The target is a 4-hydroxybenzoyl-CoA thioesterase domain protein from Sandaracinus amylolyticus: MDGAGGARMSGVDRGLREKPPDDAVIVDLEVPFHDVDPLLVAWHGHYYKYFEIARQALQRRHRVDAPDLVSLGFHWYVIETRSRHVSPLRYGEPFSVKAWFCERDPRIGIAYEVVSKKTGKRAARGVTVLVTTRPDGEMLLETPREILERISPS

The starting binder is a 93-residue miniprotein: SLSEEQKKELEEVLKKLEKVLEELAKYDGVTANEIIQGLQKVADSNEGMKPVDLVYEVAHAIDELEDKAIKENGGYILIDEAREIIKEVFEAQ

Predicted structure:
């Protein structure tokens, strides 16, 4: 028995290694001038913006965008964001961001993969973790059925 | 061929990568994520230096090694495997 086994692998670590499902949302972007450093490389902090653009598309597809959640009586609150950067993107480089749900209960996990459309290389992976709250701020210990029904795989 | 300035920059970055692995070697096993986070800190602290491209080459190789680690070693990467990757990337210069 391995005393240092997979018990160290967190749910966020698993989200960072999942392959995108066939129905992942895909957004196509290009590295803009204002995102690059003097070497024309996109600074890694801007990748959180790229993730958020894909997350918006995912949430809209599933009718769990912010207005949808409010009408259901809920809010989502981001409690963790993680990224892993493994190759650079340069000014003007076209890239895609895929987004999908990697955890649906008791919390929401959204995973991302960033791939250069020029080279086909993965540039980054990411995960956003959200908790569901009521309007008064009460954190829920599980995902409400109304949300689960909208984000369940078909 | 590399100039004396370029050789110095290369050596400085290599020493920082070796230090990352020395710190991680204190643990029984390390994940790809732990290694890559350490590599990112080196890249950030040496922004604008040419050898930073090599740090990303190492990060990419570690990311690719993760599948093997999951299948064969509970998701842990051997420190000696990471050292060999650094050696290969930097010796190709």
């Amino acid at each position: 028995m391995d005393g240092a086994g997979g018990a160290r692998m967190s749910g966020v670590d698993r989200g960072l290694r999942e392959k995108p499902p066939d129905d992942a949302v895909i957004v196509d972007l290009e590295v803009p001038f204002h995102d690059v450093d003097p070497l024309l490389v996109a600074w890694h902090g801007h990748y959180y913006k790229y993730f958020e653009i894909a997350r918006q598309a995912l949430q809209r597809r599933h009718r769990v965008d912010a207005p949808d959640l409010v009408s259901l009586g809920f809010h989502w609150y981001v409690i963790e964001t993680r990224s892993r950067h493994v190759s650079p993107l340069r000014y003007g480089e076209p890239f895609s961001v895929k987004a999908w749900f990697c955890e649906r209960d008791p919390r929401i996990g959204i995973a991302y993969e960033v791939v250069s459309k020029k080279t086909g290389k993965r540039a980054a992976r990411g995960v956003t973790v959200l908790v569901t709250t009521r309007p008064d701020g009460e954190m829920l210990l599980e995902t409400p059925r109304e949300i689960l029904e909208r984000i369940s795989p078909s | 061929s590399l100039s004396e300035e370029q050789k110095k920059e290369l050596e400085e970055v290599l020493k920082k990568l070796e230090k990352v692995l020395e710190e991680l070697a204190k643990y029984d096993g390390v994940t790809a994520n732990e290694i890559i986070q350490g590599l990112q800190k080196v890249a950030d602290s040496n922004e604008g230096m040419k050898p930073v491209d090599l740090v990303y080459e190492v990060a990419h190789a570690i990311d690719e090694l993760e599948d093997k680690a999951i299948k064969e070693n509970g998701g842990y990467i051997l420190i000696d495997e990471a050292r060999e990757i650094i050696k290969e990337v930097f010796e190709a210069q």

The site centers on a target strand running from R82 to H85 and the loop from V86 to R90. Nearby lie the basic R17, K121, R122 and R125, along with D37, W43 and H44. The binder meets this surface mainly with its second and third helices. Structures and binding verdicts alike are predictions from computer models, not measurements. Each mutant is compared with the parent sequence, the best design up to that point.

What does E47R do, in a binder loop where the glutamate sits near the target's like-charged D37?

Prediction: The mutant is expected to be a stronger binder and becomes the parent sequence. R47 lies against the target's D37 and W43, although binder H60 loses touch with V86. Removing the repulsion between acids probably helps.

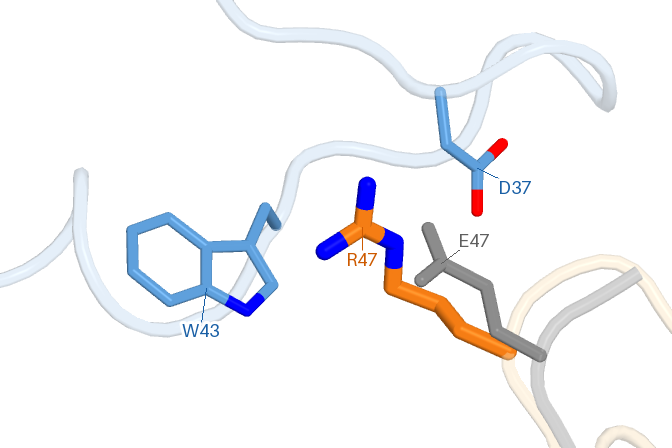
E47R beside D37 and W43, with the old side chain gray, the new one orange and target residues blue. Here and below, any dashes link polar atoms that lie close in one sampled model; a bond that most other predictions lack is treated as absent in the text.

How does E66D fare in helix 3, where the glutamate rests against the target's R17 and forms salt bridges with R84 and R125?

Prediction: A much weaker binder is expected, and the model finds no reliable placement. Aspartate keeps the charge on a shorter side chain, but whether reach is the trouble remains unclear.

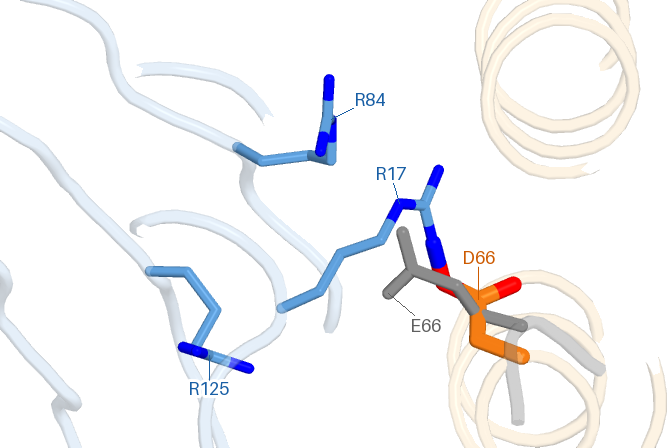
E66D with the target's R17, R84 and R125.

What if E66D is joined by the loop mutations G29K and G75E? Binder G29 makes a backbone hydrogen bond to the target's R8, and G75 grazes M9.

Prediction: This too is expected to bind far more weakly, with no dependable complex. E66D alone does likewise, so the loop mutations cannot be judged.

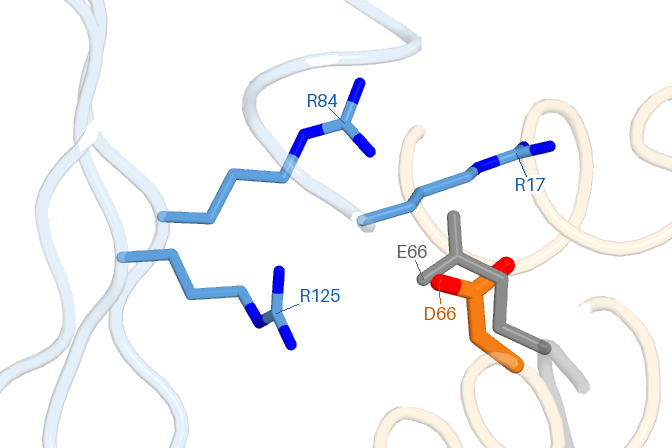
E66D, one of this mutant's changes, near target R17, R84 and R125.

What comes of R47L, H60N and D63E together? R47 touches the target's D37 and W43. In helix 3, H60 leans on K121, while D63 pairs with R84, R122 and R125 and touches V86.

Prediction: Expect a much weaker binder, with no settled position on the target. Separate contact patches change at once, and the blame cannot be divided.

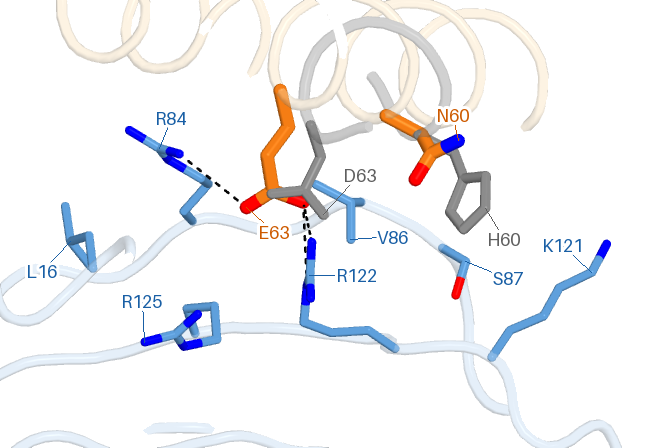
D63E and H60N among target residues including R84, V86, K121, R122 and R125.

And G29K alone, at the glycine whose backbone bonds to the target's R8?

Prediction: It is expected to be about as strong a binder as the parent sequence, which stays. The R8 bond disappears and the lysine only brushes the target's G6, suggesting that this bond contributes little.

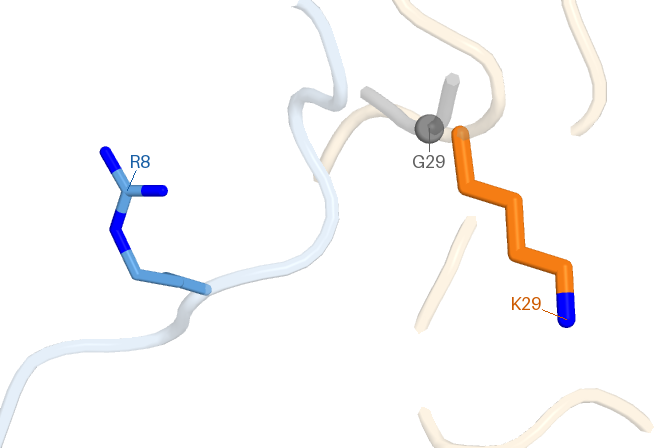
G29K and the target's R8.

What happens with D63T and E66M, at the helix 3 acids that between them engage the target's R84, R122 and R125?

Prediction: The mutant is expected to be a far weaker binder and cannot be placed reliably. Neutral side chains cannot form salt bridges with these arginines, a plausible cause, though neither mutation is tested alone.

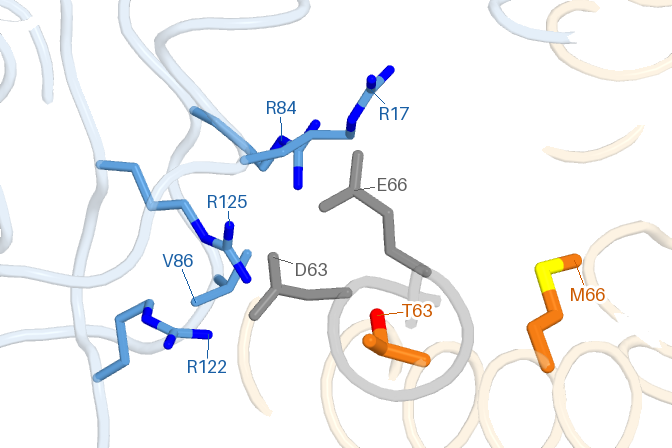
D63T and E66M, overlaid on the parent's pose, with target R17, R84, V86, R122 and R125.

How about D44E in helix 2, where the binder's aspartate lies against the target's H44 and hydrogen-bonds to it?

Prediction: Much weaker binding is expected, and no trustworthy complex emerges. The charge is unchanged, so the extra methylene may spoil a close fit to the histidine.

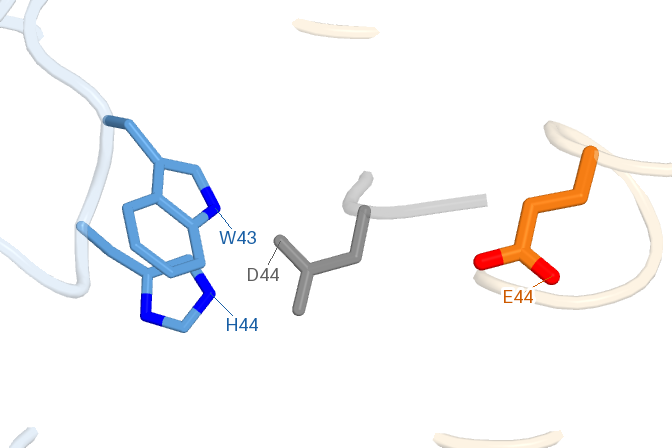
D44E, overlaid on the parent's pose, beside target W43 and H44.

What if M49R, at a loop methionine that grazes the target's L39, accompanies E66D, at the glutamate meeting R17, R84 and R125?

Prediction: Expected binding is about the same, and the parent sequence stands. R49 still only skims L39. D66 keeps just the R84 salt bridge, and binder H60 regains V86. Aspartate can evidently be accommodated at 66, though these contacts do not explain why it fares so differently alone.

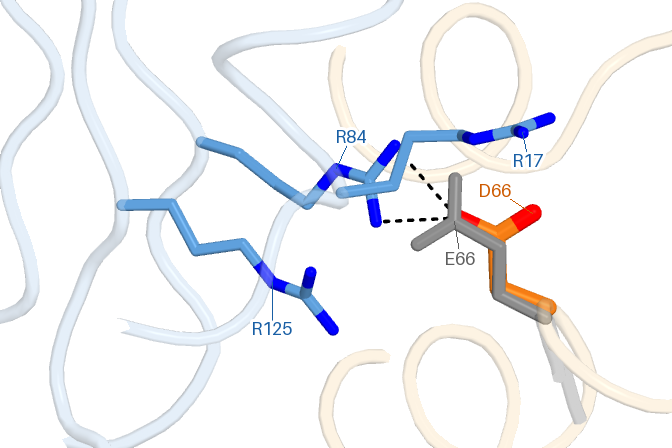
E66D with R17, R84 and R125 of the target.

What does D63E do by itself, where the aspartate touches the target's V86 and pairs with R84, R122 and R125?

Prediction: It is expected to be a much weaker binder, without a credible bound arrangement. Charge alone seems insufficient here, and a longer side chain may misplace the carboxylate. This mutation could by itself account for the result with R47L and H60N.

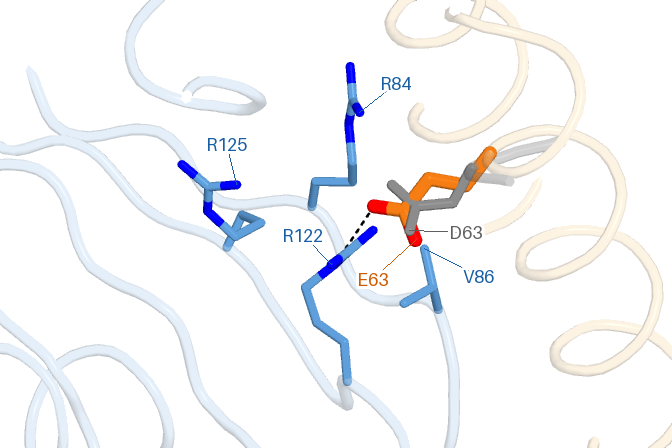
D63E among the target's R84, V86, R122 and R125.

How do E66D, K71E and G75E act together? E66 meets the target's R17, R84 and R125, K71 in helix 3 has no lasting target contact, and G75 grazes M9.

Prediction: A stronger binder is expected, and all three mutations enter the parent sequence. D66 forms salt bridges with R17 and R84, E75 rests on M9, and E71 remains free. Binder D67 now pairs with R122 and R125, and the G74 backbone bonds to R17. Added negative charge and redistributed salt bridges plausibly suit this basic surface, but no single mutation earns the credit.

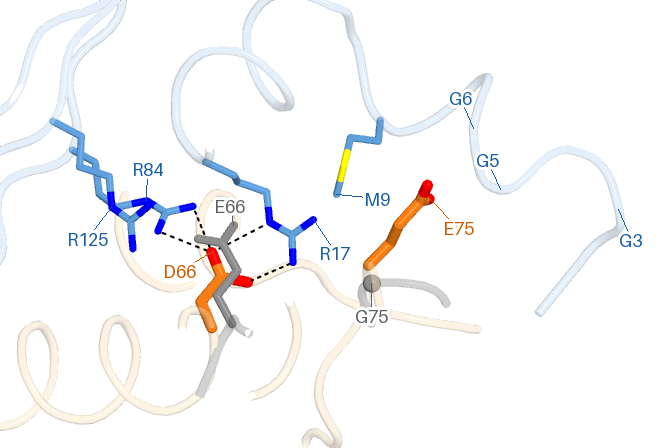
E66D and G75E with target residues including M9, R17, R84 and R125.

What follows from Q40I and Y76N? Q40 in helix 2 lies against the target's H44 and H85, while the loop residue Y76 has no stable target contact.

Prediction: This mutant is expected to bind far more weakly, and its placement is uncertain. A branched, nonpolar side chain may suit the histidines poorly, though losing the tyrosine could also matter.

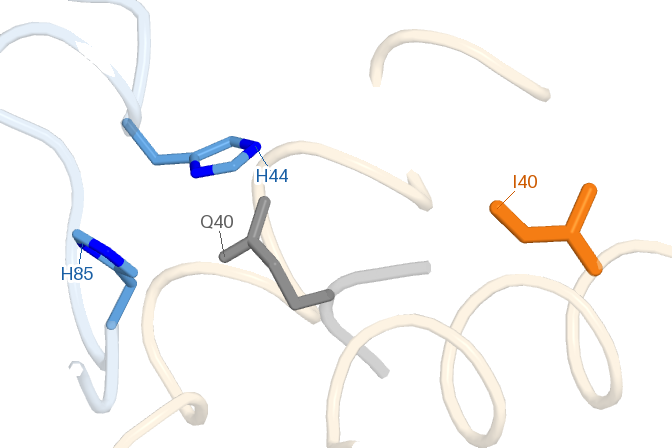
Q40I, overlaid on the parent's pose, with target H44 and H85.

What about Q40N, at that same glutamine beside H44 and H85, together with M49R near the target's L39?

Prediction: The pair is expected to make a stronger binder and joins the parent sequence. N40 keeps both histidine contacts and adds a hydrogen bond to the H85 backbone, while R49 hardly reaches L39. Binder N33 now bonds to R84 and the D13 backbone and touches L16, although D63 loses R125. The shorter amide looks the likelier contributor, but it is not tested alone.

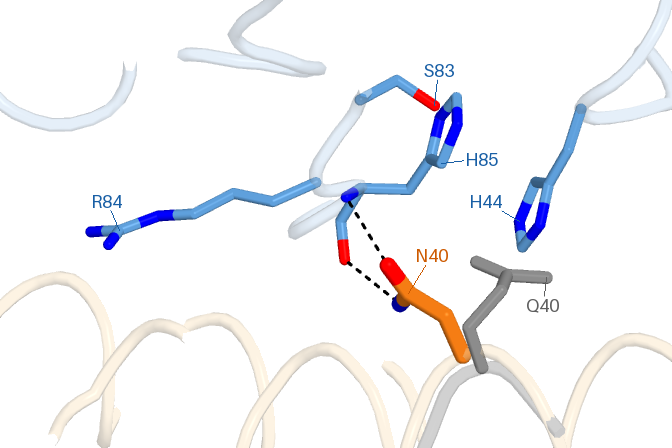
Q40N near the target's H44, S83, R84 and H85.

Where do G48E and D67T lead? The backbone of loop residue G48 bonds to the target's D37, and D67 in helix 3 pairs with R122 and R125.

Prediction: A far weaker binder is expected, with no convincing complex. Threonine cannot keep the salt bridges, and glutamate brings negative charge toward D37. Either could be responsible.

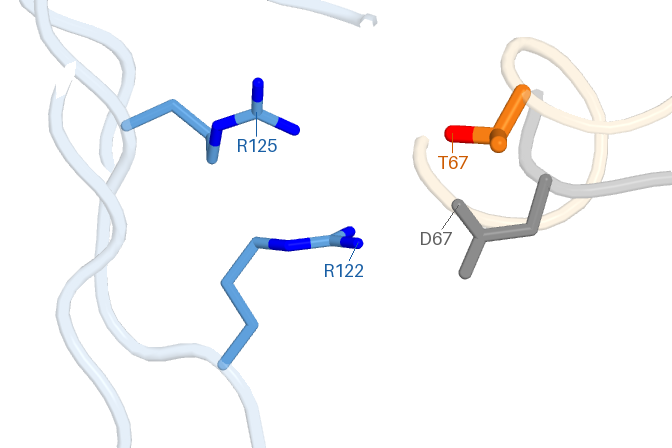
D67T with the target's R122 and R125.

What do N33E and R47Y bring? N33 in helix 2 bonds to the target's R84 and D13 backbone and touches L16, while R47 lies on D37 and W43.

Prediction: Binding is expected to be much weaker. E33 finds a salt bridge with R82 but loses the asparagine's contacts and sits near the acidic D13. Y47 keeps D37 but not W43. Binder Y56 gains V86 and D63 regains R125, apparently too little to compensate. The two mutations' effects cannot be separated.

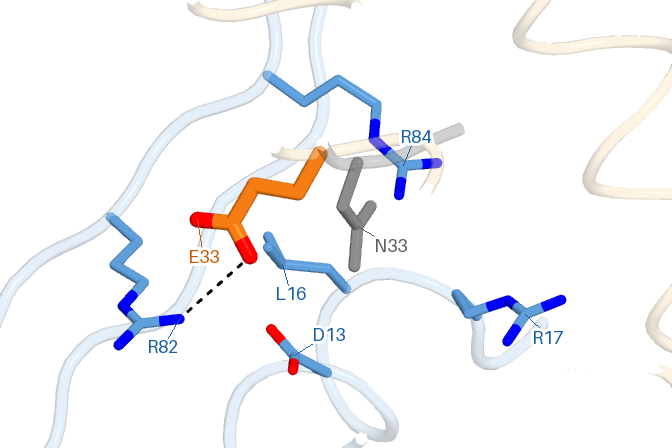
N33E among target D13, L16, R17, R82 and R84.

How does Y56M fare in helix 3, where the tyrosine bonds to the target's H44 and nestles against it, H85, S87 and P88?

Prediction: Expect a much weaker binder, which the model cannot position with assurance. Methionine has neither the flat ring nor the hydroxyl, and this spot probably uses both.

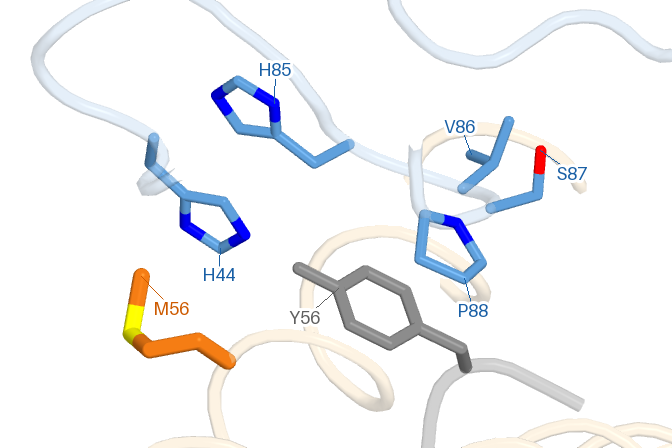
Y56M, overlaid on the parent's pose, with target H44, H85, V86, S87 and P88.

What does E34D do, at a helix 2 glutamate with no lasting target contact?

Prediction: The mutant is expected to be a far weaker binder. D34 has no steady partner either, but the binder shifts. N33 loses its bonds to the target's D13 and R84, and G74 its bond to R17, while Y56 and H60 gain V86 and D63 regains R125. The effect appears to be indirect.

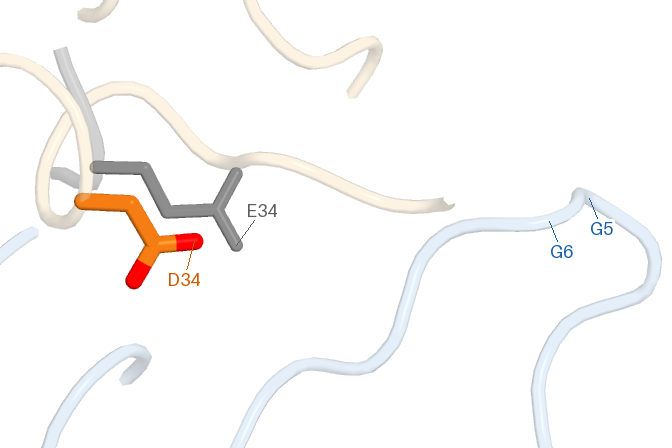
E34D near the target's G5 and G6.

And E34M, which makes that same unpartnered glutamate nonpolar?

Prediction: Again a much weaker binder is expected, this time with no reliable placement. Methionine is comfortable in helices, so helix preference alone is an unlikely cause. The contacts do not explain the need for glutamate.

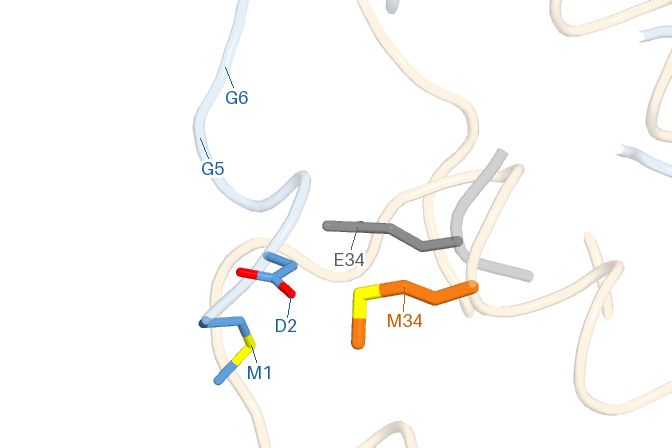
E34M near target M1, D2, G5 and G6.

The best design carries Q40N, E47R, M49R, E66D, K71E and G75E, and is expected to be a far stronger binder than the start: SLSEEQKKELEEVLKKLEKVLEELAKYDGVTANEIIQGLNKVADSNRGRKPVDLVYEVAHAIDELDDKAIEENGEYILIDEAREIIKEVFEAQ

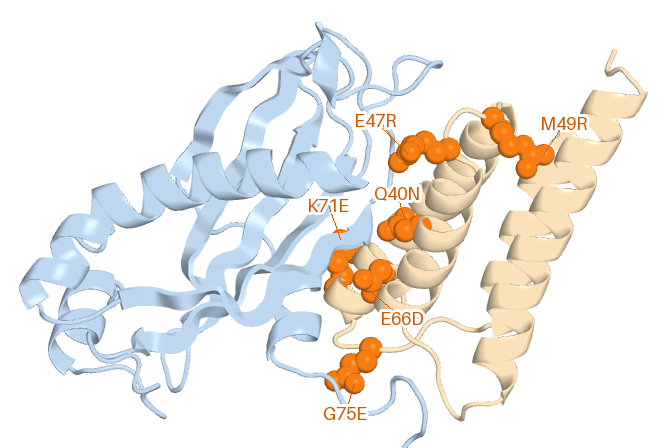
The final complex, with the target pale blue, the binder pale orange and side chains that differ from the start as orange spheres.

The predictions favor acids on helix 3 facing the target's R17, R84, R122 and R125: aspartate at binder positions 63 and 67, and at 66 when accompanied by E71 and E75. They favor tyrosine at 56 against the target's H44, H85 and P88, and short polar side chains on helix 2, with N33 near D13 and R84, N40 at the H85 backbone and D44 beside W43 and H44. Near the target's D37, they favor arginine at 47, with glycine kept at 48.

They argue against acids close to the target's D37 or D13, neutralizing the helix 3 acids, and lengthening binder D44 or D63. They also favor leaving E34 alone, even though it has no steady contact with the target.